# Side-chain swaps in a minibinder against phosphoenolpyruvate guanylyltransferase

The target is phosphoenolpyruvate guanylyltransferase from Amnibacterium.

Target sequence: MVIDWVVIVPIKRFSEGKRRLGDRPDRAALAEAFARDTLDAVAAAPHVRMLLVTTDDPHLVDDLSLPVAVTVVTQGAPGLNNAIAAGLRVANDRWPDWGQAVLAGDLPALQPEDLERTFEIAEEIPLGVVADAQSTGTVMLTGQPGVPLLPAFGVGSASRHRDLGHRLIRGTERLRRDVDTIDDLAAAIRLGVGEHTRAVLDASGIGLEASAGAVATPVRGIGQSRYIGRDRRGPAGR

Starting binder sequence: MTVEEEYRARLRELNEATVALYREFVRLLAEASSGLRKDEIIADKRKKFEEINRLDDEAKAEYLERKRQ

Backbone model:
């Protein structure tokens, strides 16, 4: 049986994240680059049928370059697990016959084949969990069709998800390397980061930057499900 | 049955047990009216999931040993 997947990626407002990268002027740009490299890899994975982002950052709604079919905008500070649950609710309502996966949004070394290898294993078990590189947190959850996820992300969450019935999927080094600290970034660089992270790193080292400018088009609550995963046509094909 | 076929049959058994336990767990959590009750449900189900995880680990270890032969 070949399962198609809805992947939910929670993305926090970039200006507020990654403080453990240190006091650096490119911190928010790096956080954004990590998310963009992650989303590009997810969108390129052949068995990802739908990519859904849950975020409190309205700029992600307006960014037409993102390879995202659905953006769920949360209000206030609902917390990570509540934001994930909102995305899962949308996925359960719209695509109940597909598998569901929750994936961390800070995996700049992720490649599509890392996900595909994980999906092969996830097809054999009802509930899967991939731990982070330190084997304490969680970078990915999987649930087969008809097995809705109960997210319990946070400190020590790999063990909590196992206690909730998830079986460990080993995962590749690239999949397990989320980036929170400068040491994590160094490890990701050694594995090979995507183009967005490379561009920010190069600009910081060279002093050349492309201006992002003003937000081009505000598109709040896109809401409309479009099947755009592995399709190489531009965003929101019109 | 081959070694592979026996392992796959065992895995299906354990997967069915996991899904049944999980659906009961989700139902009980939805009915729970307090955090204390939810903690009790989680503690009880953790023990049952741990047993299924142990059986899964044993089945995989046996499969890998037999495959080497």
């Amino acid at each position: 049986m070949v399962i198609d997947w809805v992947v939910i990626v929670p993305i926090k407002r970039f200006s507020e994240g990654k403080r453990r990268l240190g006091d650096r002027p490119d911190r928010a740009a790096l956080a954004e680059a990590f998310a963009r490299d992650t989303l590009d890899a997810v969108a390129a994975a052949p068995h990802v049928r739908m990519l859904l982002v849950t975020t409190d950052d309205p700029h992600l709604v307006d960014d037409l370059s993102l390879p995202v079919a659905v953006t769920v905008v949360t209000q206030g500070a609902p917390g990570l697990n509540n934001a994930i649950a909102a995305g899962l609710r949308v996925a359960n309502d719209r695509w109940p016959d597909w598998g569901q996966a929750v994936l961390a949004g800070d995996l700049p070394a992720l490649q599509p084949e890392d996900l595909e290898r994980t999906f092969e294993i996830a097809e054999e078990i009802p509930l899967g969990v991939v731990a982070d590189a330190q084997s304490t947190g969680t970078v990915m959850l999987t649930g087969q069709p008809g097995v809705p996820l109960l997210p319990a992300f946070g400190v020590g969450s790999a063990s909590r998800h196992r206690d909730l019935g998830h079986r460990l999927i080993r995962g590749t080094e690239r999949l397990r390397r989320d980036v929170d600290t400068i040491d994590d970034l160094a490890a990701a660089i050694r594995l090979g980061v995507g183009e967005h992270t490379r561009a920010v790193l190069d600009a910081s080292g060279i002093g050349l930057e492309a201006s992002a400018g003003a937000v081009a088009t505000p598109v709040r609550g896109i809401g409309q499900s479009r099947y755009i995963g592995r399709d190489r046509r531009g965003p929101a094909g019109r | 049955m081959t070694v592979e076929e026996e392992y796959r049959a065992r895995l299906r058994e354990l997967n069915e047990a996991t899904v049944a336990l999980y659906r009961e767990f989700v139902r009980l959590l939805a009915e729970a009216s307090s955090g204390l009750r939810k903690d009790e449900i989680i503690a009880d189900k953790r023990k049952k999931f741990e047993e299924i995880n142990r059986l899964d680990d044993e089945a995989k270890a046996e499969y890998l040993e037999r495959k080497r032969q």

Every structure and binding effect here is a computed prediction rather than a measurement.

## Y22I+F49R

Y22, on the binder's first helix, lies against target L127, V147, P148 and L150 and hydrogen-bonds to the backbone of P148 and L150. F49, on its second helix, rests on target L164 and G165. How would you describe the impact of Y22I+F49R on binding?

Result: Strongly negative, by prediction, so the starting design stays. The mutant has no reliable pose. Isoleucine lacks tyrosine's hydroxyl and arginine brings charge to a nonpolar contact, so either swap could be responsible.

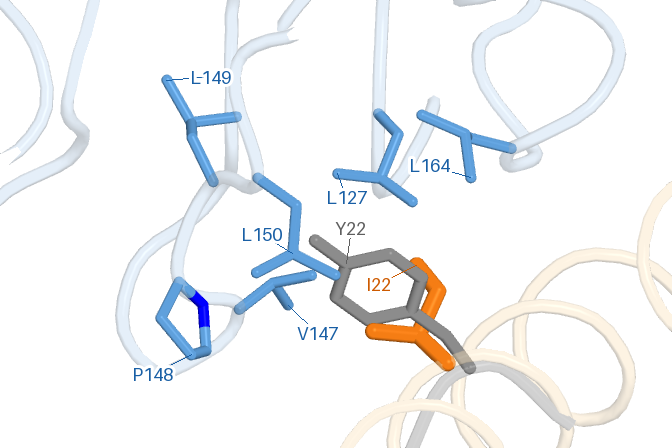
Y22I laid onto the earlier pose, with the old side chain gray, the new one orange, and target residues including L127, P148 and L150 blue. Dashes in these pictures mark polar contacts in a single prediction; the description keeps to bonds found in a majority of the models.

## F49L

Here the binder's ring against target L164 and G165 becomes a smaller, branched hydrocarbon. How is binding affected by F49L?

Result: Very negatively, in the prediction. No trustworthy placement emerges, but the loss suggests that being nonpolar is not enough here and that the ring's size or flatness matters.

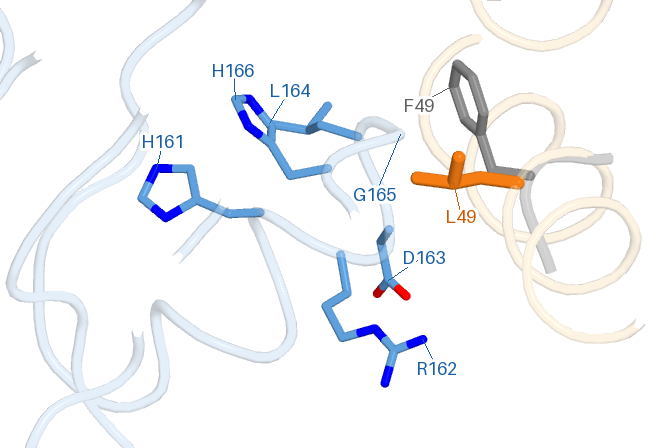
F49L overlaid on the earlier pose, beside target residues H161 through H166.

## R8A

R8, early in the binder's first helix, forms a salt bridge with target E124. Can you identify the impact of R8A on binding strength?

Result: Predicted binding strength decreases. The new contacts are uncertain, but alanine cannot pair with glutamate, so the missing salt bridge is the likely cost.

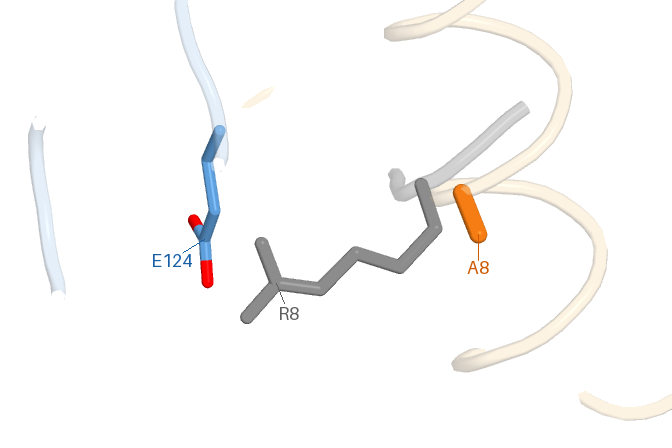
R8A with target E124.

## R8G+D56P

Binder R8 pairs with target E124, while D56, on the binder's second helix, lies against target R167 and forms a salt bridge with it. Is the R8G+D56P mutant a better binder than the best design so far?

Result: No, it is predicted to be far poorer, and it cannot be placed with confidence. Both swaps remove a charge, and both glycine and proline tend to destabilize helices, so the fold may suffer along with the interface.

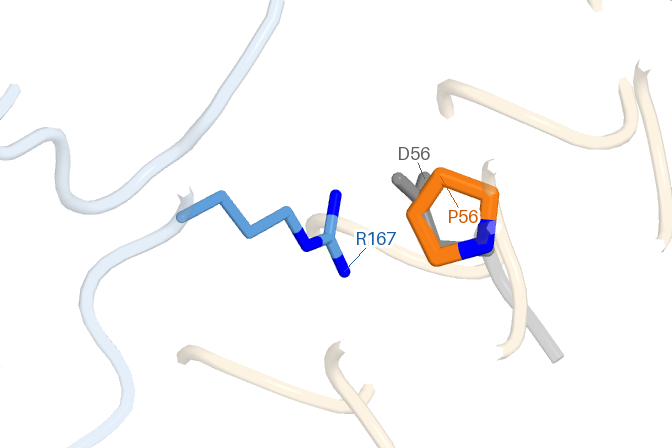
D56P superimposed on the earlier pose, with target R167.

## N15H+L29N

On the binder's first helix, N15 sits against target P126 and hydrogen-bonds to target R167 and the E124 backbone. Binder L29 only grazes target L150. Suppose N15H+L29N were present: would this become a poorer binder?

Result: Yes, a much poorer one is expected, with no dependable pose. Histidine may not reproduce asparagine's hydrogen bonds, and asparagine at 29 favors a helix less than leucine does. The two effects cannot be separated.

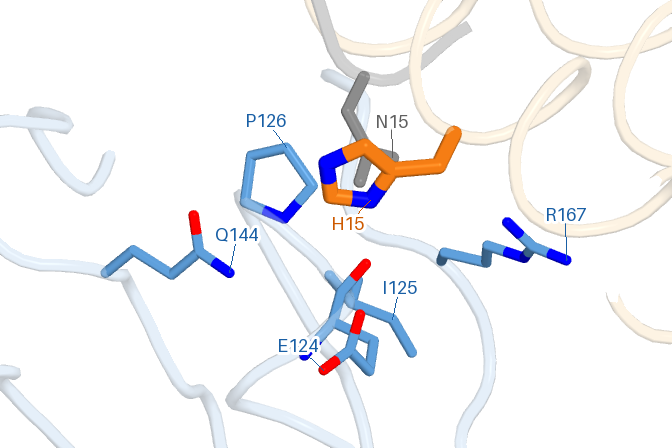
N15H among target E124, I125, P126, Q144 and R167.

## L14F+F49Y

Binder L14, on the first helix, has a backbone hydrogen bond with target R167, and binder F49 covers target L164 and G165. What impact would you expect from L14F+F49Y?

Result: A severely negative one on modelled binding. The mutant's position on the target is unresolved. Tyrosine's hydroxyl may be hard to accommodate at 49, though the extra bulk at 14 could also be at fault.

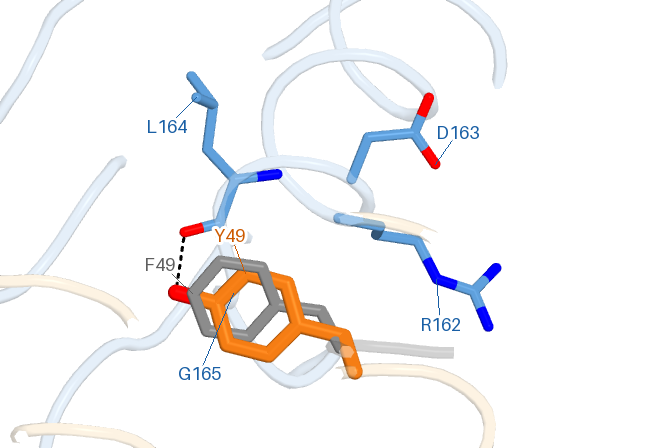
F49Y beside target R162, D163, L164 and G165.

## R23L+R46K

R23, on the binder's first helix, hydrogen-bonds to the backbone of target G146. R46, on its second, lies against target D163 in a salt bridge. How does binding respond to R23L+R46K?

Result: Positively, according to the prediction. This becomes the best design so far, and both swaps carry forward. Binder K46 keeps the contact and salt bridge with target D163, while binder L23 merely brushes target G146 and P148. Elsewhere, binder D57 gains a salt bridge to target R167. That new pairing may help, but neither swap can take the credit alone.

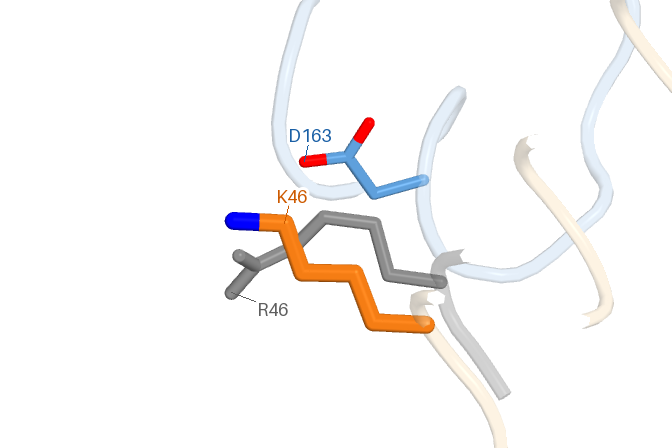
R46K with target D163.

## L11D+V19A

Along the binder's first helix, L11 scarcely reaches target E124, and V19 rests on target P126. What does L11D+V19A do to binding strength?

Result: Computed binding strength falls sharply, and no convincing pose is found. Aspartate probably repels target E124, while alanine offers less nonpolar surface to the target's proline. Either or both could matter.

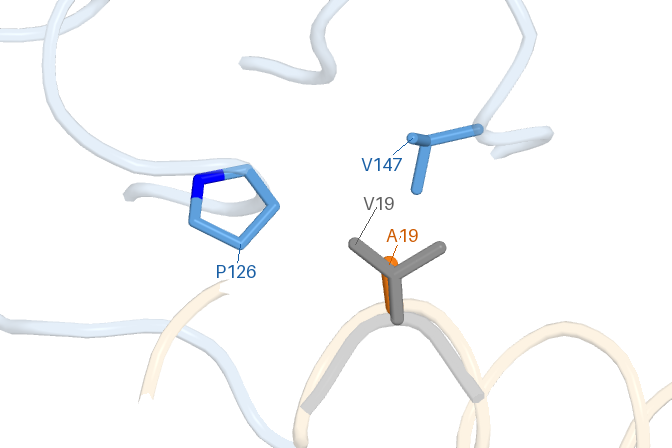
V19A laid onto the earlier pose, near target P126 and V147.

## R8Y+Y22W

Binder R8 supplies the salt bridge to target E124. Binder Y22 fits against target L127, V147, P148 and L150, with hydrogen bonds to the backbone there. Would R8Y+Y22W bind better than the best design so far?

Result: No, it is expected to bind far worse, and its contacts cannot be trusted. Position 8 loses its charge, as it does with alanine, and tryptophan probably cannot match tyrosine's combination of fit and hydrogen bonding.

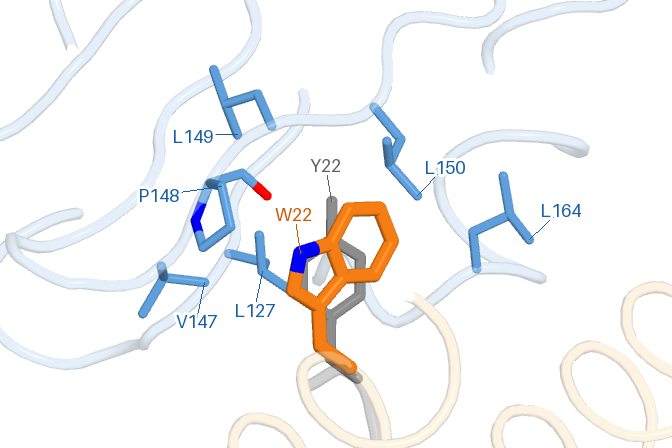
Y22W overlaid on the earlier pose, with target residues including L127, V147, P148 and L150.

## F49W

The binder's phenyl ring at 49 meets target L164 and G165 on a helix-to-loop stretch. Suppose F49W were present: would binding be poorer?

Result: Yes, far poorer by prediction, with no well-defined pose. Smaller leucine and larger tryptophan each fail as single swaps, which suggests a close shape match to phenylalanine.

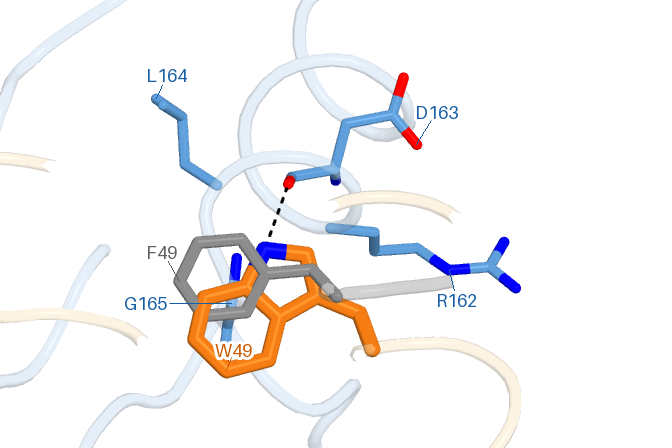
F49W next to target R162, D163, L164 and G165.

## D57Y

In the best design so far, D57 on the binder's second helix forms a salt bridge with target R167. How would you describe the effect of D57Y?

Result: Heavily negative for predicted binding. The pose is uncertain, but this lone swap suggests that target R167 is better served by a negative charge than by an aromatic ring.

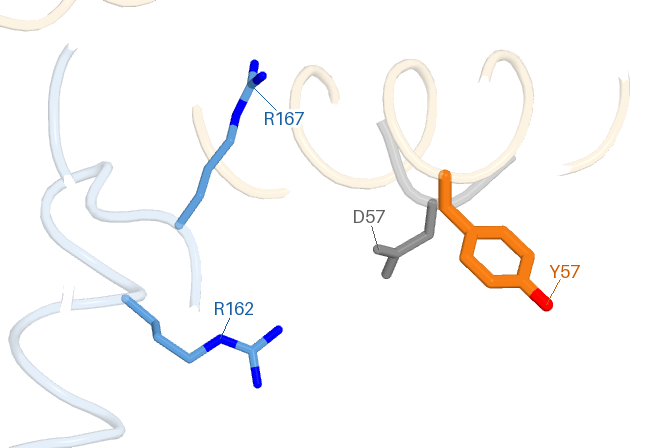
D57Y with target R162 and R167.

## Y22V+L29D

Binder Y22 nestles against target L127 and the loop from V147 to L150, bonding to that loop's backbone. Binder L29 just skims target L150. How is binding affected by Y22V+L29D?

Result: Negatively, by a wide computed margin, and the mutant has no reliable placement. Valine, like isoleucine, lacks tyrosine's reach and hydroxyl, and a charge beside target L150 could add its own penalty.

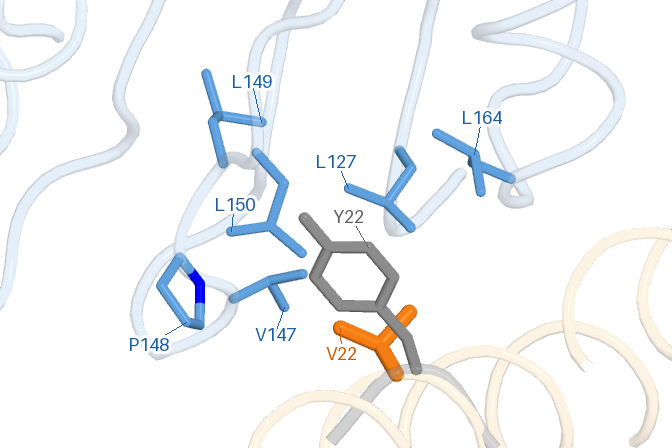
Y22V superimposed on the earlier pose, with target L127, V147 through L150, and L164.

## N15S+V19I

Binder N15 and V19, a helical turn apart, both touch target P126, and N15 also hydrogen-bonds to the backbone of target E124. Which way does N15S+V19I move binding strength, if at all?

Result: Predicted strength drops steeply, leaving no credible pose to inspect. Serine may be too short for the hydrogen bond, or isoleucine may crowd the proline.

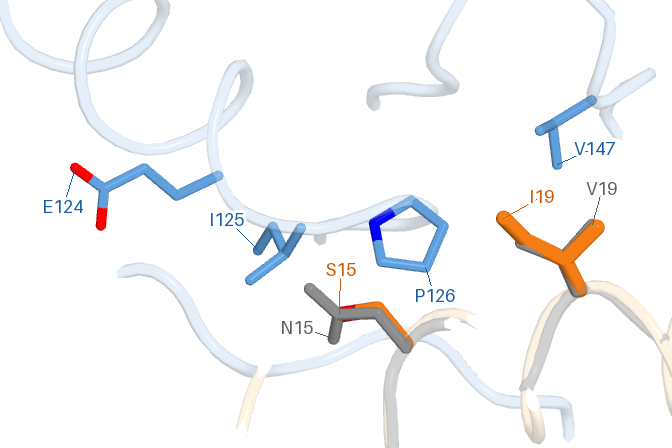
N15S+V19I laid onto the earlier pose, with target E124, I125, P126 and V147.

## L11P+L23F

Both of these first-helix binder leucines make only glancing contact, L11 with target E124 and L23 with target G146 and P148. Is L11P+L23F a better binder than the best design so far?

Result: No, it is modelled as a poorer one. Binder F23 now lies against target V147 and P148, but binder P11 has no consistent contact. The binder's salt bridges from R8 to target E124 and from D57 to target R167 disappear. Near the binder's N-terminus, V3 meets target I121, E6 gains a backbone hydrogen bond with target R167, and Y7 hydrogen-bonds to target E124. Proline may distort the helix and shift the interface, outweighing any benefit from the new ring.

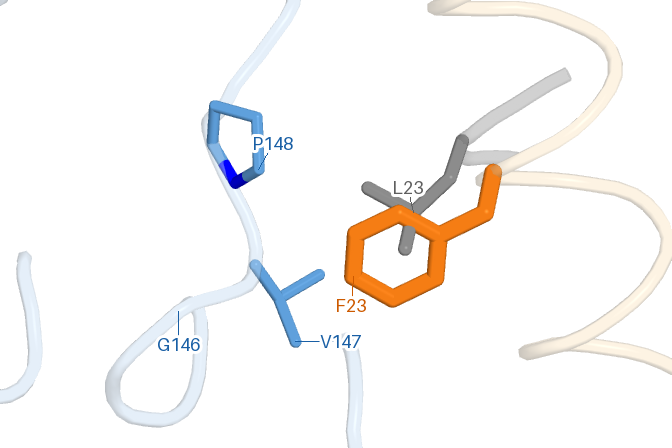
L23F beside target G146, V147 and P148.

## L11K

Binder L11 sits about a turn from binder R8 and hardly touches target E124. Suppose L11K were present: would this become a poorer binder?

Result: No, a far better one is predicted, and L11K joins R23L+R46K in the best design so far. Binder K11 lies along target E124 and hydrogen-bonds to its backbone, although binder D56 loses its close packing with target R167. Lysine's long, positively tipped chain probably suits this acidic spot, which also fits the poorer results for mutants carrying aspartate or proline here.

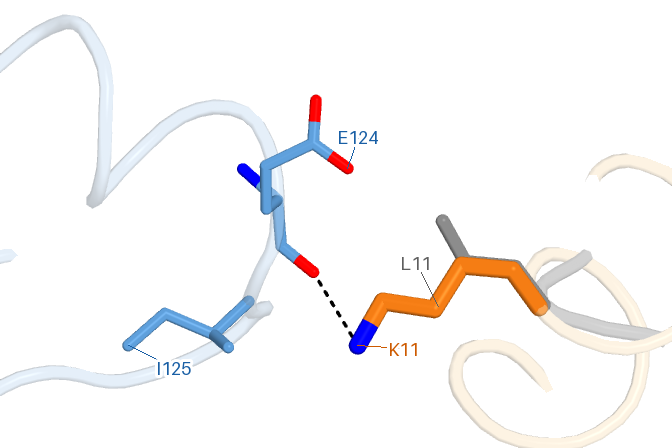
L11K, with the old binder laid onto the new pose, near target E124 and I125.

## L21V+F25L

On the binder's first helix, L21 has no lasting contact with the target, while F25 leans on target L164. How would you describe the impact of L21V+F25L?

Result: Positive for predicted binding, and both swaps are kept. Binder V21 still makes no regular contact, and binder L25 still meets target L164. Binder Y22 regains its packing against target L150, as does binder F49 against target L164. A smaller residue at 25 may let those rings settle closer, though an indirect effect of V21 cannot be excluded.

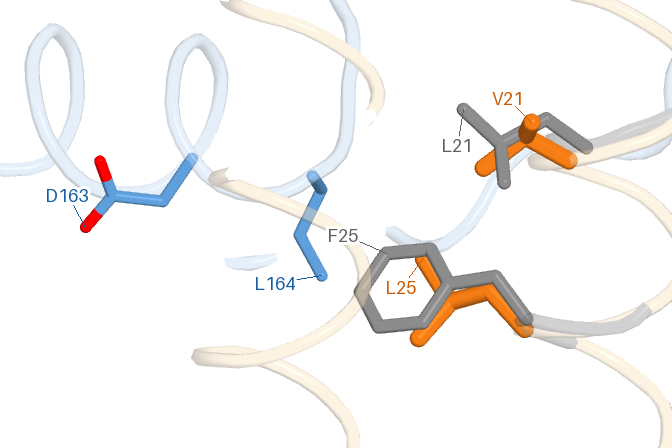
L21V+F25L with target D163 and L164.

## L11K+L21V+R23L+F25L+R46K

The best design overall carries these swaps. Its interface is modelled with confidence, and it is predicted to bind far better than the starting design.

Final binder sequence: MTVEEEYRARKRELNEATVAVYLELVRLLAEASSGLRKDEIIADKKKKFEEINRLDDEAKAEYLERKRQ

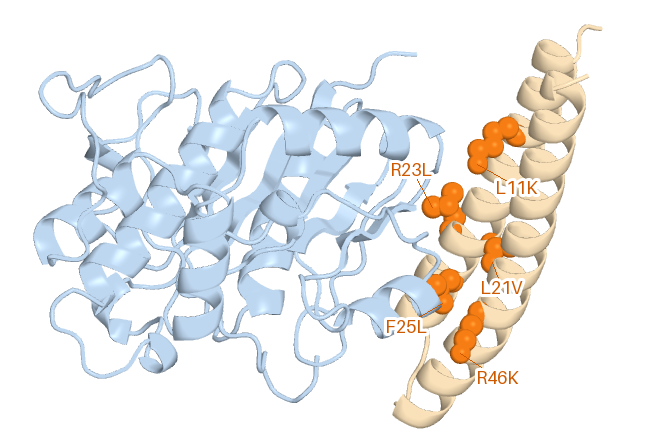
The whole final complex, with the target pale blue, the binder pale orange, and side chains that differ from the start as orange spheres.

## What does this target want from a binder?

The predictions favor two well-fitted rings on the binder: tyrosine at 22, against target L127 and the V147 to L150 loop, and phenylalanine at 49, against target L164 and G165. The case for 49 is firmer, because 22 is only ever changed alongside another position. Around them, binder L23, L25, V26 and I42 supply aliphatic packing. Binder N15, T18 and V19 cover target P126, with the asparagine also bonding to the target's backbone.

They also favor complementary charges. Target E124 takes arginine at binder position 8 and lysine at 11, and target D163 takes a positive residue at 46. Target R167 takes aspartates at binder positions 56 and 57, supported by a hydrogen bond from binder N53.

The predictions argue against resizing either ring or removing the charge at binder position 8 or 57. With less certainty, since the evidence comes from paired swaps, they also disfavor an acid at 11, changes at 15 and 19, polar residues at 29, and proline or glycine within the helices.